# Nanobody substitutions against a Hymenobacter DUF7668 protein

The target is a DUF7668 domain-containing protein from Hymenobacter.

Target sequence: MNSINFTQPVKQFVDKLVDGEYDAAVKLSFDKGRLSAPLVAEAIRLYPGHLTHPPAHAYDALEVYKYDDGTGYMLEFFLWIDQEPSELMIRIDARWADTDLNYTLFDIFVP

Starting nanobody, numbered sequentially along the chain: QVQLQESGGGLVQAGGSLRLSCAASERIFRRAAIGWFRQAPGREREFLAQILSFGGTTYYAESVKDRTTISRDNAKNTVYLEMNNLNADDTGIYFCAAGRFRIALSRDDYAYWGQGTQVTVSS

Here is the predicted structure of the unmutated complex.
């Protein structure tokens, strides 16, 4: 029985954010979220330091929370700043459409 | 795992008040908007109020805003709902719920729910 691989879709969002491609990160989202590229850029700018690509093992810390109604999952991942884990978190909505999951960048903030 | 748990329900006389508690896990309390809903028999869940995890900003359904207060106690990871001047239409199961976002704009934004606590208003 195989579990769902959330690492690859989350890494796609993270790579775009690290590379400063904020419009692309928002457009990668399946659903209309509440984030715009300026809001994403501001959240990152206000946090001290520079986003860096997490090492592969960082994605083992990805948090997955199933919705009570069974329609999908909330994914939470702490971004890396200056080669260290940070308190800046992204939330990604993973929602079933038939047999596929569709991903939307929901939030970026310090919890 | 139980992340939200309501308490404080029971029998209340018409004209009286209720005070419900929602104990939340630390993760939920710190990261999500928490709201209160109620459900009368045969009806859909009705939004009553929500409070944000930061700043303590509150939002109320127009129908109950004049007699309802939502609040939070950070030391106890608990959100409270107080409602005054109760009548028979307030009878139902009251649920606390947590959102997918830092602020919920609709019922569909709430993804985690408590088991509910019964409130019965006697005439």
């Amino acid at each position: 029985m195989n579990s769902i691989n959330f690492t690859q879709p989350v890494k796609q969002f993270v790579d775009k954010l690290v590379d400063g491609e904020y419009d692309a990160a928002v457009k990668l989202s399946f659903d209309k979220g509440r984030l715009s590229a300026p809001l994403v850029a501001e959240a990152i700018r206000l946090y001290p330091g520079h986003l860096t690509h997490p090492p592969a093992h960082a994605y083992d810390a990805l948090e997955v929370y199933k919705y009570d109604d069974g329609t999908g999952y909330m994914l939470e991942f702490f971004l890396w700043i200056d080669q260290e884990p940070s308190e800046l978190m992204i939330r990604i909505d993973a929602r079933w459409a038939d047999t596929d999951l569709n991903y939307t960048l929901f939030d970026i903030f310090v919890p | 795992q139980v992340q939200l748990q309501e308490s404080g329900g029971g029998l209340v006389q018409a004209g009286g008040s209720l005070r419900l508690s929602c104990a939340a896990s630390e993760r939920i309390f710190r990261r999500a908007a928490i709201g209160w809903f109620r459900q009368a028999p045969g009806r859909e869940r009705e939004f009553l109020a929500q409070i944000l995890s930061f700043g303590g900003t509150t939002y109320y359904a127009e129908s109950v805003k004049d007699r309802t207060t939502i609040s939070r106690d950070n030391a106890k990871n608990t959100v409270y709902l107080e409602m005054n001047n109760l009548n028979a239409d307030d009878t139902g199961i009251y649920f606390c719920a947590a959102g997918r976002f830092r602020i919920a704009l609709s019922r569909d934004d709430y993804a985690y729910w408590g088991q509910g606590t019964q409130v019965t208003v006697s005439s």

Every structure and every effect on binding described here is a computer prediction rather than a measurement.

## I103->E

What happens when I103, in the nanobody's CDR3 loop, becomes glutamate? I103->E is predicted to bind more tightly than the starting design. Both residues hydrogen-bond to target R34 through the backbone, so the contacts alone do not explain the gain. A negative charge may simply suit the surroundings of that arginine better than a hydrophobic side chain does. This variant becomes the template, the best design so far, on which the next substitution is made.

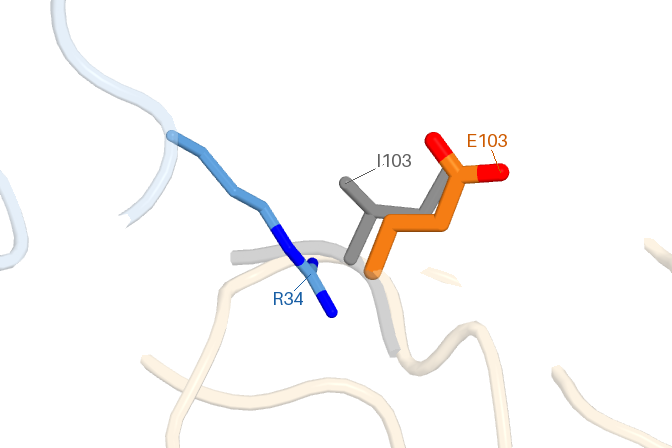
I103->E beside target R34, with the old side chain in gray, the new one in orange and the target in blue. Here and below, any dashes link polar atoms that lie close in one sampled model; the text goes by what most predictions agree on, which may be fewer bonds.

## R27->Y

How does the design respond to tyrosine at position 27 in CDR1? With R27->Y, it is predicted to bind more weakly than the template. R27 packs on target Y65 and forms a salt bridge with target E76, though it also lies near the like charge of target R91. Y27 keeps the packing and hydrogen-bonds to E76 and R91, but gives up the salt bridge.

Nearby, binder R31 loses its packing on target M89 and P111 and its backbone hydrogen bond to R91, and now rests against that positively charged residue. Binder R100 also comes close to target R34. These knock-on changes may matter more than those at position 27 itself. The template keeps R27.

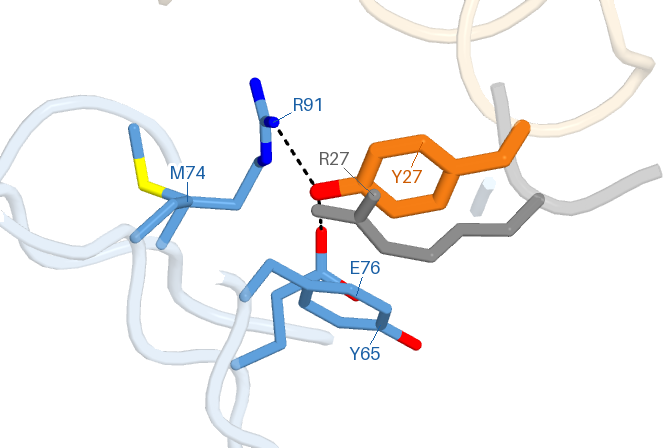
R27->Y with target Y65, M74, E76 and R91.

## R102->K

Can lysine stand in for arginine at CDR3 position 102? R102->K underperforms in silico by a wide margin, with no reliable placement on the target. R102 forms a salt bridge with target D107 and packs on target F109. Lysine keeps the charge but lacks the flat guanidinium group, which may be needed to engage a carboxylate and an aromatic ring together. R102 stays.

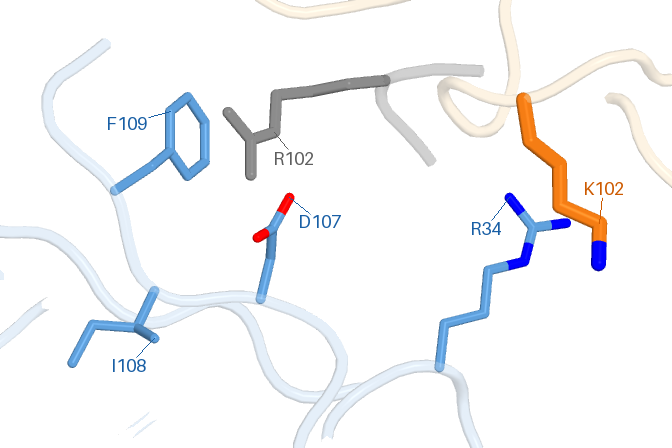
R102->K overlaid on the template's pose, with target R34, D107, I108 and F109.

## A111->R

What does a long, positive side chain do at CDR3 position 111? The A111->R variant is predicted to bind far more weakly, and its position on the target becomes uncertain. A111 packs on target Y67 while its backbone hydrogen-bonds to the backbone of target D68. Such a close approach of the main chains probably leaves little tolerance for a different side chain. The template is unchanged.

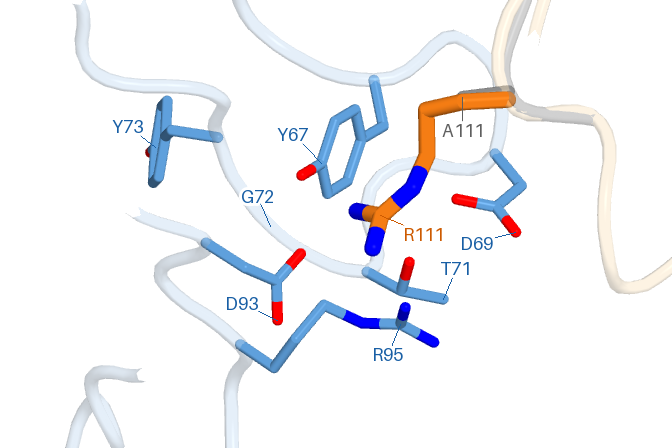
A111->R superimposed on the template's pose, with target Y67, D69, T71, G72, Y73, D93 and R95.

## Y112->S

What if Y112 in CDR3 shrinks to serine? Y112->S falls far below the template in silico and yields no dependable complex. In the template, Y112 packs on target Y67 and D68 and hydrogen-bonds to the backbone of target Y65. Serine retains a hydroxyl but has neither the reach nor the ring, so it would presumably leave this surface uncovered. The substitution is dropped.

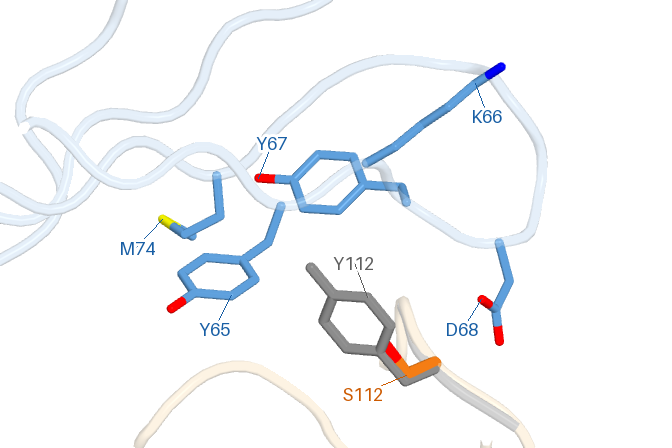
Y112->S placed on the template's pose, with target Y65, K66, Y67, D68 and M74.

## Y112->F

And if the same residue becomes phenylalanine? Y112->F outperforms the template in silico. The hydrogen bond to the backbone of target Y65 and the packing on target D68 disappear, and the ring now lies against target Y65, Y67 and M74. This aromatic and hydrophobic patch plausibly suits a ring with no polar tip.

Elsewhere, binder V2 gains packing on Y65 and binder R27 hydrogen-bonds to it, while binder R30 loses a hydrogen bond to the backbone of target P111. The template now carries E103 and F112.

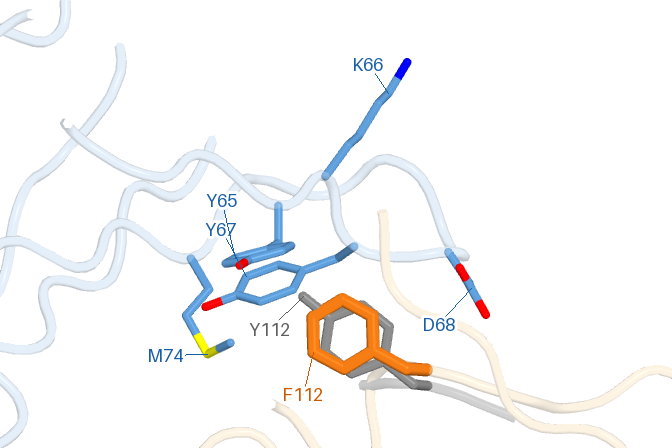
Y112->F with target Y65, K66, Y67, D68 and M74.

## F112->M

How does methionine compare with phenylalanine here? F112->M is predicted to bind much more weakly, with no trustworthy binding arrangement. Methionine is hydrophobic too, but its flexible chain cannot offer target Y65, Y67 and M74 the broad, rigid face of F112. Shape appears to count as well as hydrophobicity, and F112 remains.

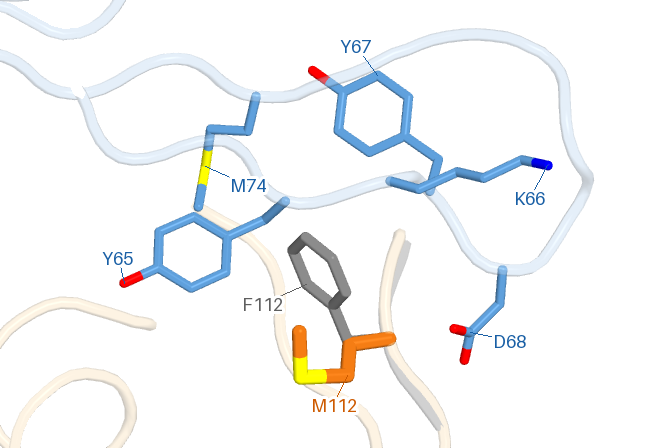
F112->M overlaid on the template's pose, with target Y65, K66, Y67, D68 and M74.

## F101->Y and A111->D

What comes of pairing these CDR3 substitutions? Together, F101->Y and A111->D underperform severely in silico, leaving the complex poorly defined. F101 packs on target R34 and F106, and tyrosine adds a hydroxyl to that ring. Aspartate at 111 puts a charge where alanine sits against target Y67 and pairs its backbone with that of the acidic target D68. This variant cannot separate the two effects, and neither substitution is kept.

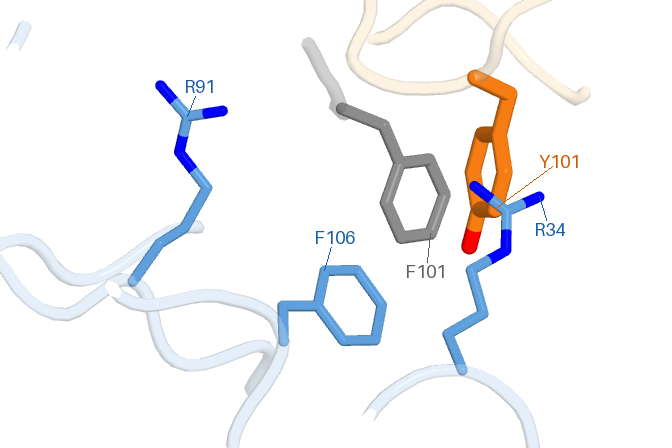
F101->Y from the paired variant, laid onto the template's pose, with target R34, R91 and F106.

## R100->G

What follows from removing the side chain at CDR3 position 100? R100->G is predicted to bind far more weakly and finds no convincing position on the target. In the template, R100 packs on target Y67 and F106, forms a salt bridge with target D93 and hydrogen-bonds through its backbone to target R91. It also lies near the like charge of target R95. Glycine would relieve that repulsion, but the lost side-chain contacts and a floppier loop probably cost much more. The template keeps R100.

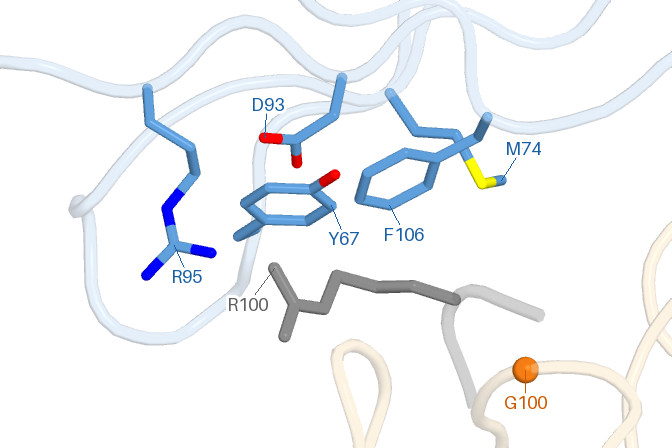
R100->G superimposed on the template's pose, with target Y67, M74, D93, R95 and F106.

## F101->E and R102->I

How does CDR3 fare with glutamate at 101 and isoleucine at 102? The combination of F101->E and R102->I underperforms heavily in silico, and no reliable complex emerges. Glutamate removes the ring that packs on target R34 and F106. Isoleucine cannot form the salt bridge that R102 makes with target D107, and is a very different shape to set against target F109. Either change could be responsible, or both, and the template is unchanged.

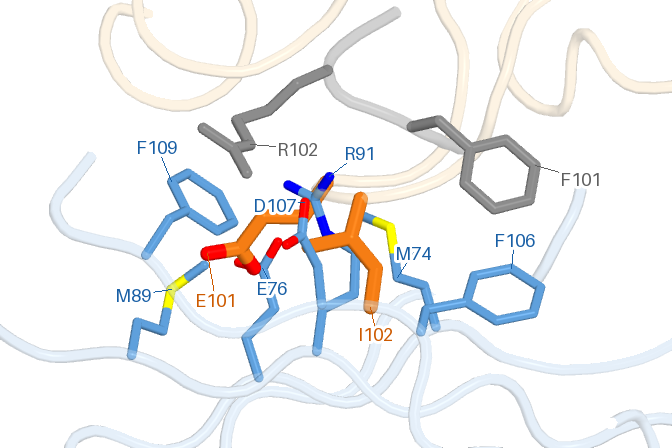
F101->E and R102->I placed on the template's pose, with target M74, E76, M89, R91, F106, D107 and F109.

## D109->Y

What is the effect of tyrosine at the binder's position 109, in CDR3? Predicted binding is much weaker with D109->Y, and the nanobody's placement is uncertain. D109 forms a salt bridge with target R34, which binder F101, E103 and L105 also touch. A bulky, neutral ring removes the charge pairing and may crowd this cluster. D109 is retained.

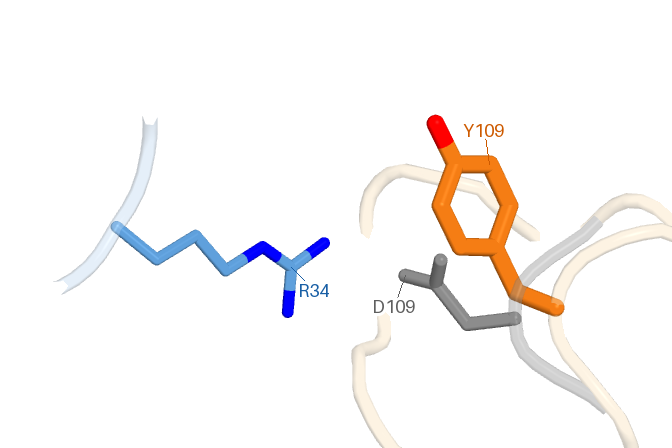
D109->Y overlaid on the template's pose, beside target R34.

## R31->Y

What does tyrosine do at position 31 in CDR1? R31->Y is predicted to bind far more weakly, without a credible docking arrangement. R31 forms salt bridges with target E63 and E76, packs on target M89 and P111, and hydrogen-bonds through its backbone to target R91. Tyrosine could offer packing but cannot balance the glutamates' charge, which suggests that this site wants a long, positive side chain. R31 stays.

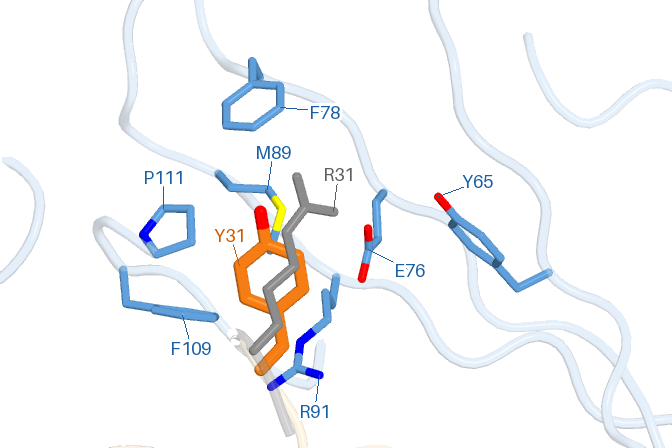
R31->Y with target Y65, E76, F78, M89, R91, F109 and P111.

## F112->R

How does arginine fare at position 112? The F112->R variant underperforms badly in silico, with no well-defined complex. Arginine can stack on aromatic rings, but here it would bring a charge into the patch of target Y65, Y67 and M74 that F112 covers. As with serine and methionine, the result points to a preference for an aromatic ring. The template keeps F112.

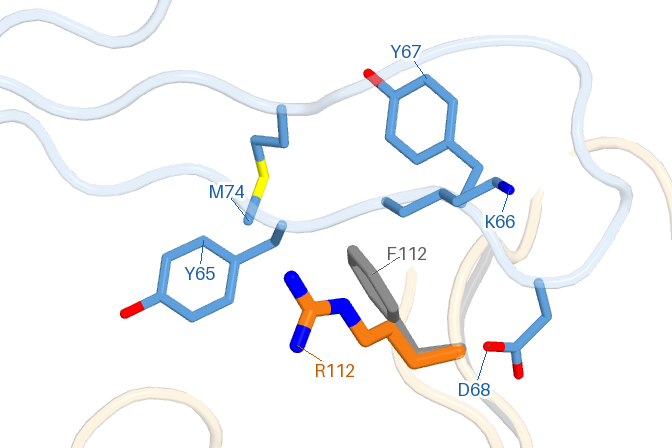
F112->R laid onto the template's pose, with target Y65, K66, Y67, D68 and M74.

## A111->D

What does aspartate at position 111 do by itself? A111->D is predicted to bind much more weakly, and again the placement is unreliable. The carboxylate would sit where alanine packs on target Y67, and might be repelled by target D68 or upset the backbone pairing with it. This substitution is enough to account for the earlier result with F101->Y. Since arginine also fares poorly here, a tight fit is a likelier common cause than the sign of the charge. A111 remains.

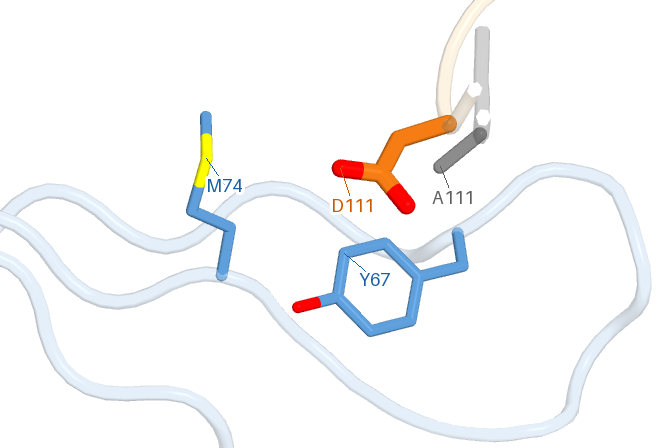
A111->D superimposed on the template's pose, with target Y67 and M74.

## R27->Q and R100->K

What happens when arginines in CDR1 and CDR3 change together? The variant with R27->Q and R100->K outperforms the template in silico. In the template, R27 forms a salt bridge with target E63 and both packs on and hydrogen-bonds to target Y65, whereas Q27 only grazes Y65. K100 preserves the packing on target Y67 and F106 and the backbone hydrogen bond to target R91. It remains near target R95 and loses the salt bridge with target D93.

Lost contacts do not explain a gain, although less positive charge near the target's arginines might help. Neither substitution is tested alone, so the credit belongs to the pair. Both join E103 and F112 in the template.

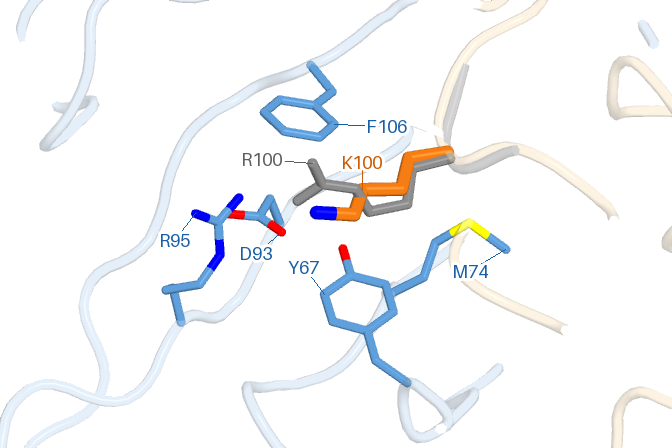
R100->K from the paired variant, with target Y67, M74, D93, R95 and F106.

## R30->K and F112->Y

What results from lysine at CDR1 position 30 along with a return to tyrosine at 112? With R30->K and F112->Y, the nanobody is predicted to bind far more weakly and has no dependable position on the target. R30 makes only glancing contact with target P111, while F112 packs on target Y65, Y67 and M74. Restoring the hydroxyl reverses an earlier gain, but previous templates held a defined pose with Y112. The contacts therefore leave the size of this drop unexplained, and it cannot be assigned to either substitution. Both are discarded.

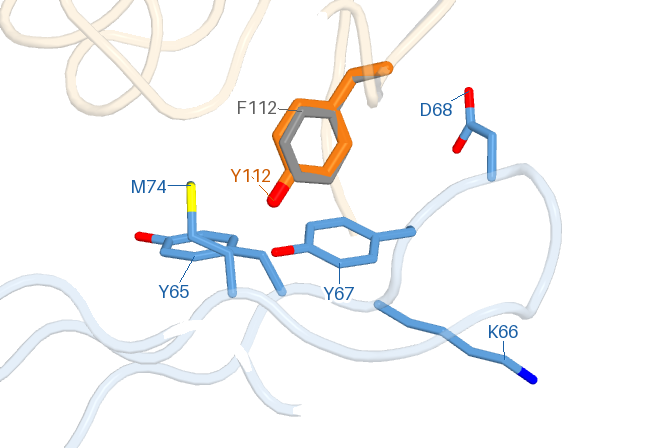
F112->Y from the paired variant, overlaid on the template's pose, with target Y65, K66, Y67, D68 and M74.

## A111->S

How does serine compare with alanine at position 111? A111->S underperforms sharply in silico, giving no reliable complex. Serine adds only a hydroxyl, yet even that may disturb the packing on target Y67 or the backbone hydrogen bond to target D68. Taken with arginine and aspartate, this suggests a snug site that favors a small, nonpolar residue. A111 stays.

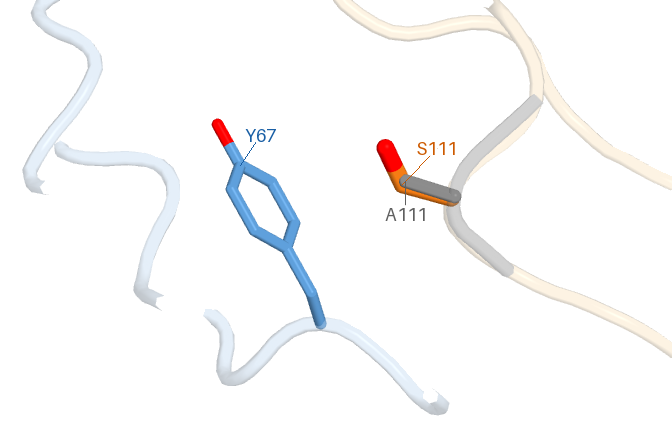
A111->S placed on the template's pose, beside target Y67.

## F101->Y

What does tyrosine at position 101 do alone? F101->Y is predicted to bind about as tightly as the template. Y101 packs on target R34 and F106 just as F101 does, so the hydroxyl seems to be tolerated without adding anything. This supports A111->D as the cause of the earlier pair's drop, although the template has changed since then. F101 is kept.

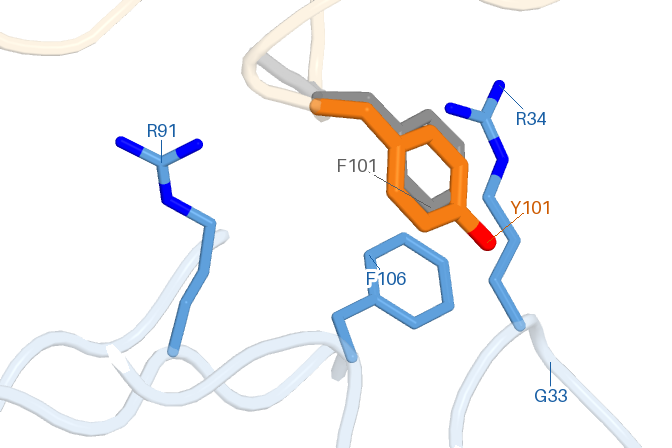
F101->Y with target G33, R34, R91 and F106.

## The final design

The best design carries R27->Q, R100->K, I103->E and Y112->F. It is predicted to bind much more tightly than the starting nanobody, though confidence in its modelled interface is only moderate.

Final sequence: QVQLQESGGGLVQAGGSLRLSCAASEQIFRRAAIGWFRQAPGREREFLAQILSFGGTTYYAESVKDRTTISRDNAKNTVYLEMNNLNADDTGIYFCAAGKFREALSRDDYAFWGQGTQVTVSS

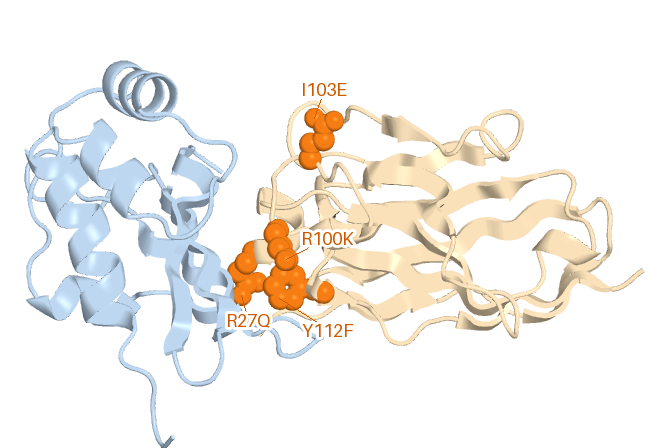
The whole final complex, with the target in pale blue, the nanobody in pale orange and the side chains that differ from the start as orange spheres.

## What this target wants from a binder

The predictions favor an interface carried mainly by CDR3, with R31 from CDR1. Arginine is the preferred residue at 31, where it pairs with target E63 and E76 and packs on target F78, M89 and P111. It is also preferred at 102, against target D107 and F109, where even lysine is a poor substitute. Position 100 appears to need a long side chain across target Y67 and F106, and lysine serves when paired with Q27.

Around target R34, the predictions favor acidic residues at 103 and 109 and an aromatic ring, phenylalanine or tyrosine, at 101. On the patch formed by target Y65, Y67 and M74, they favor phenylalanine at 112, with alanine beside it at 111. Binder A111 and the framework residue W113 both make backbone hydrogen bonds to target D68.

The changes to avoid, by these predictions, are larger or polar residues at 111, non-aromatic residues at 112, glycine at 100, and tyrosine at 27, 31 or 109.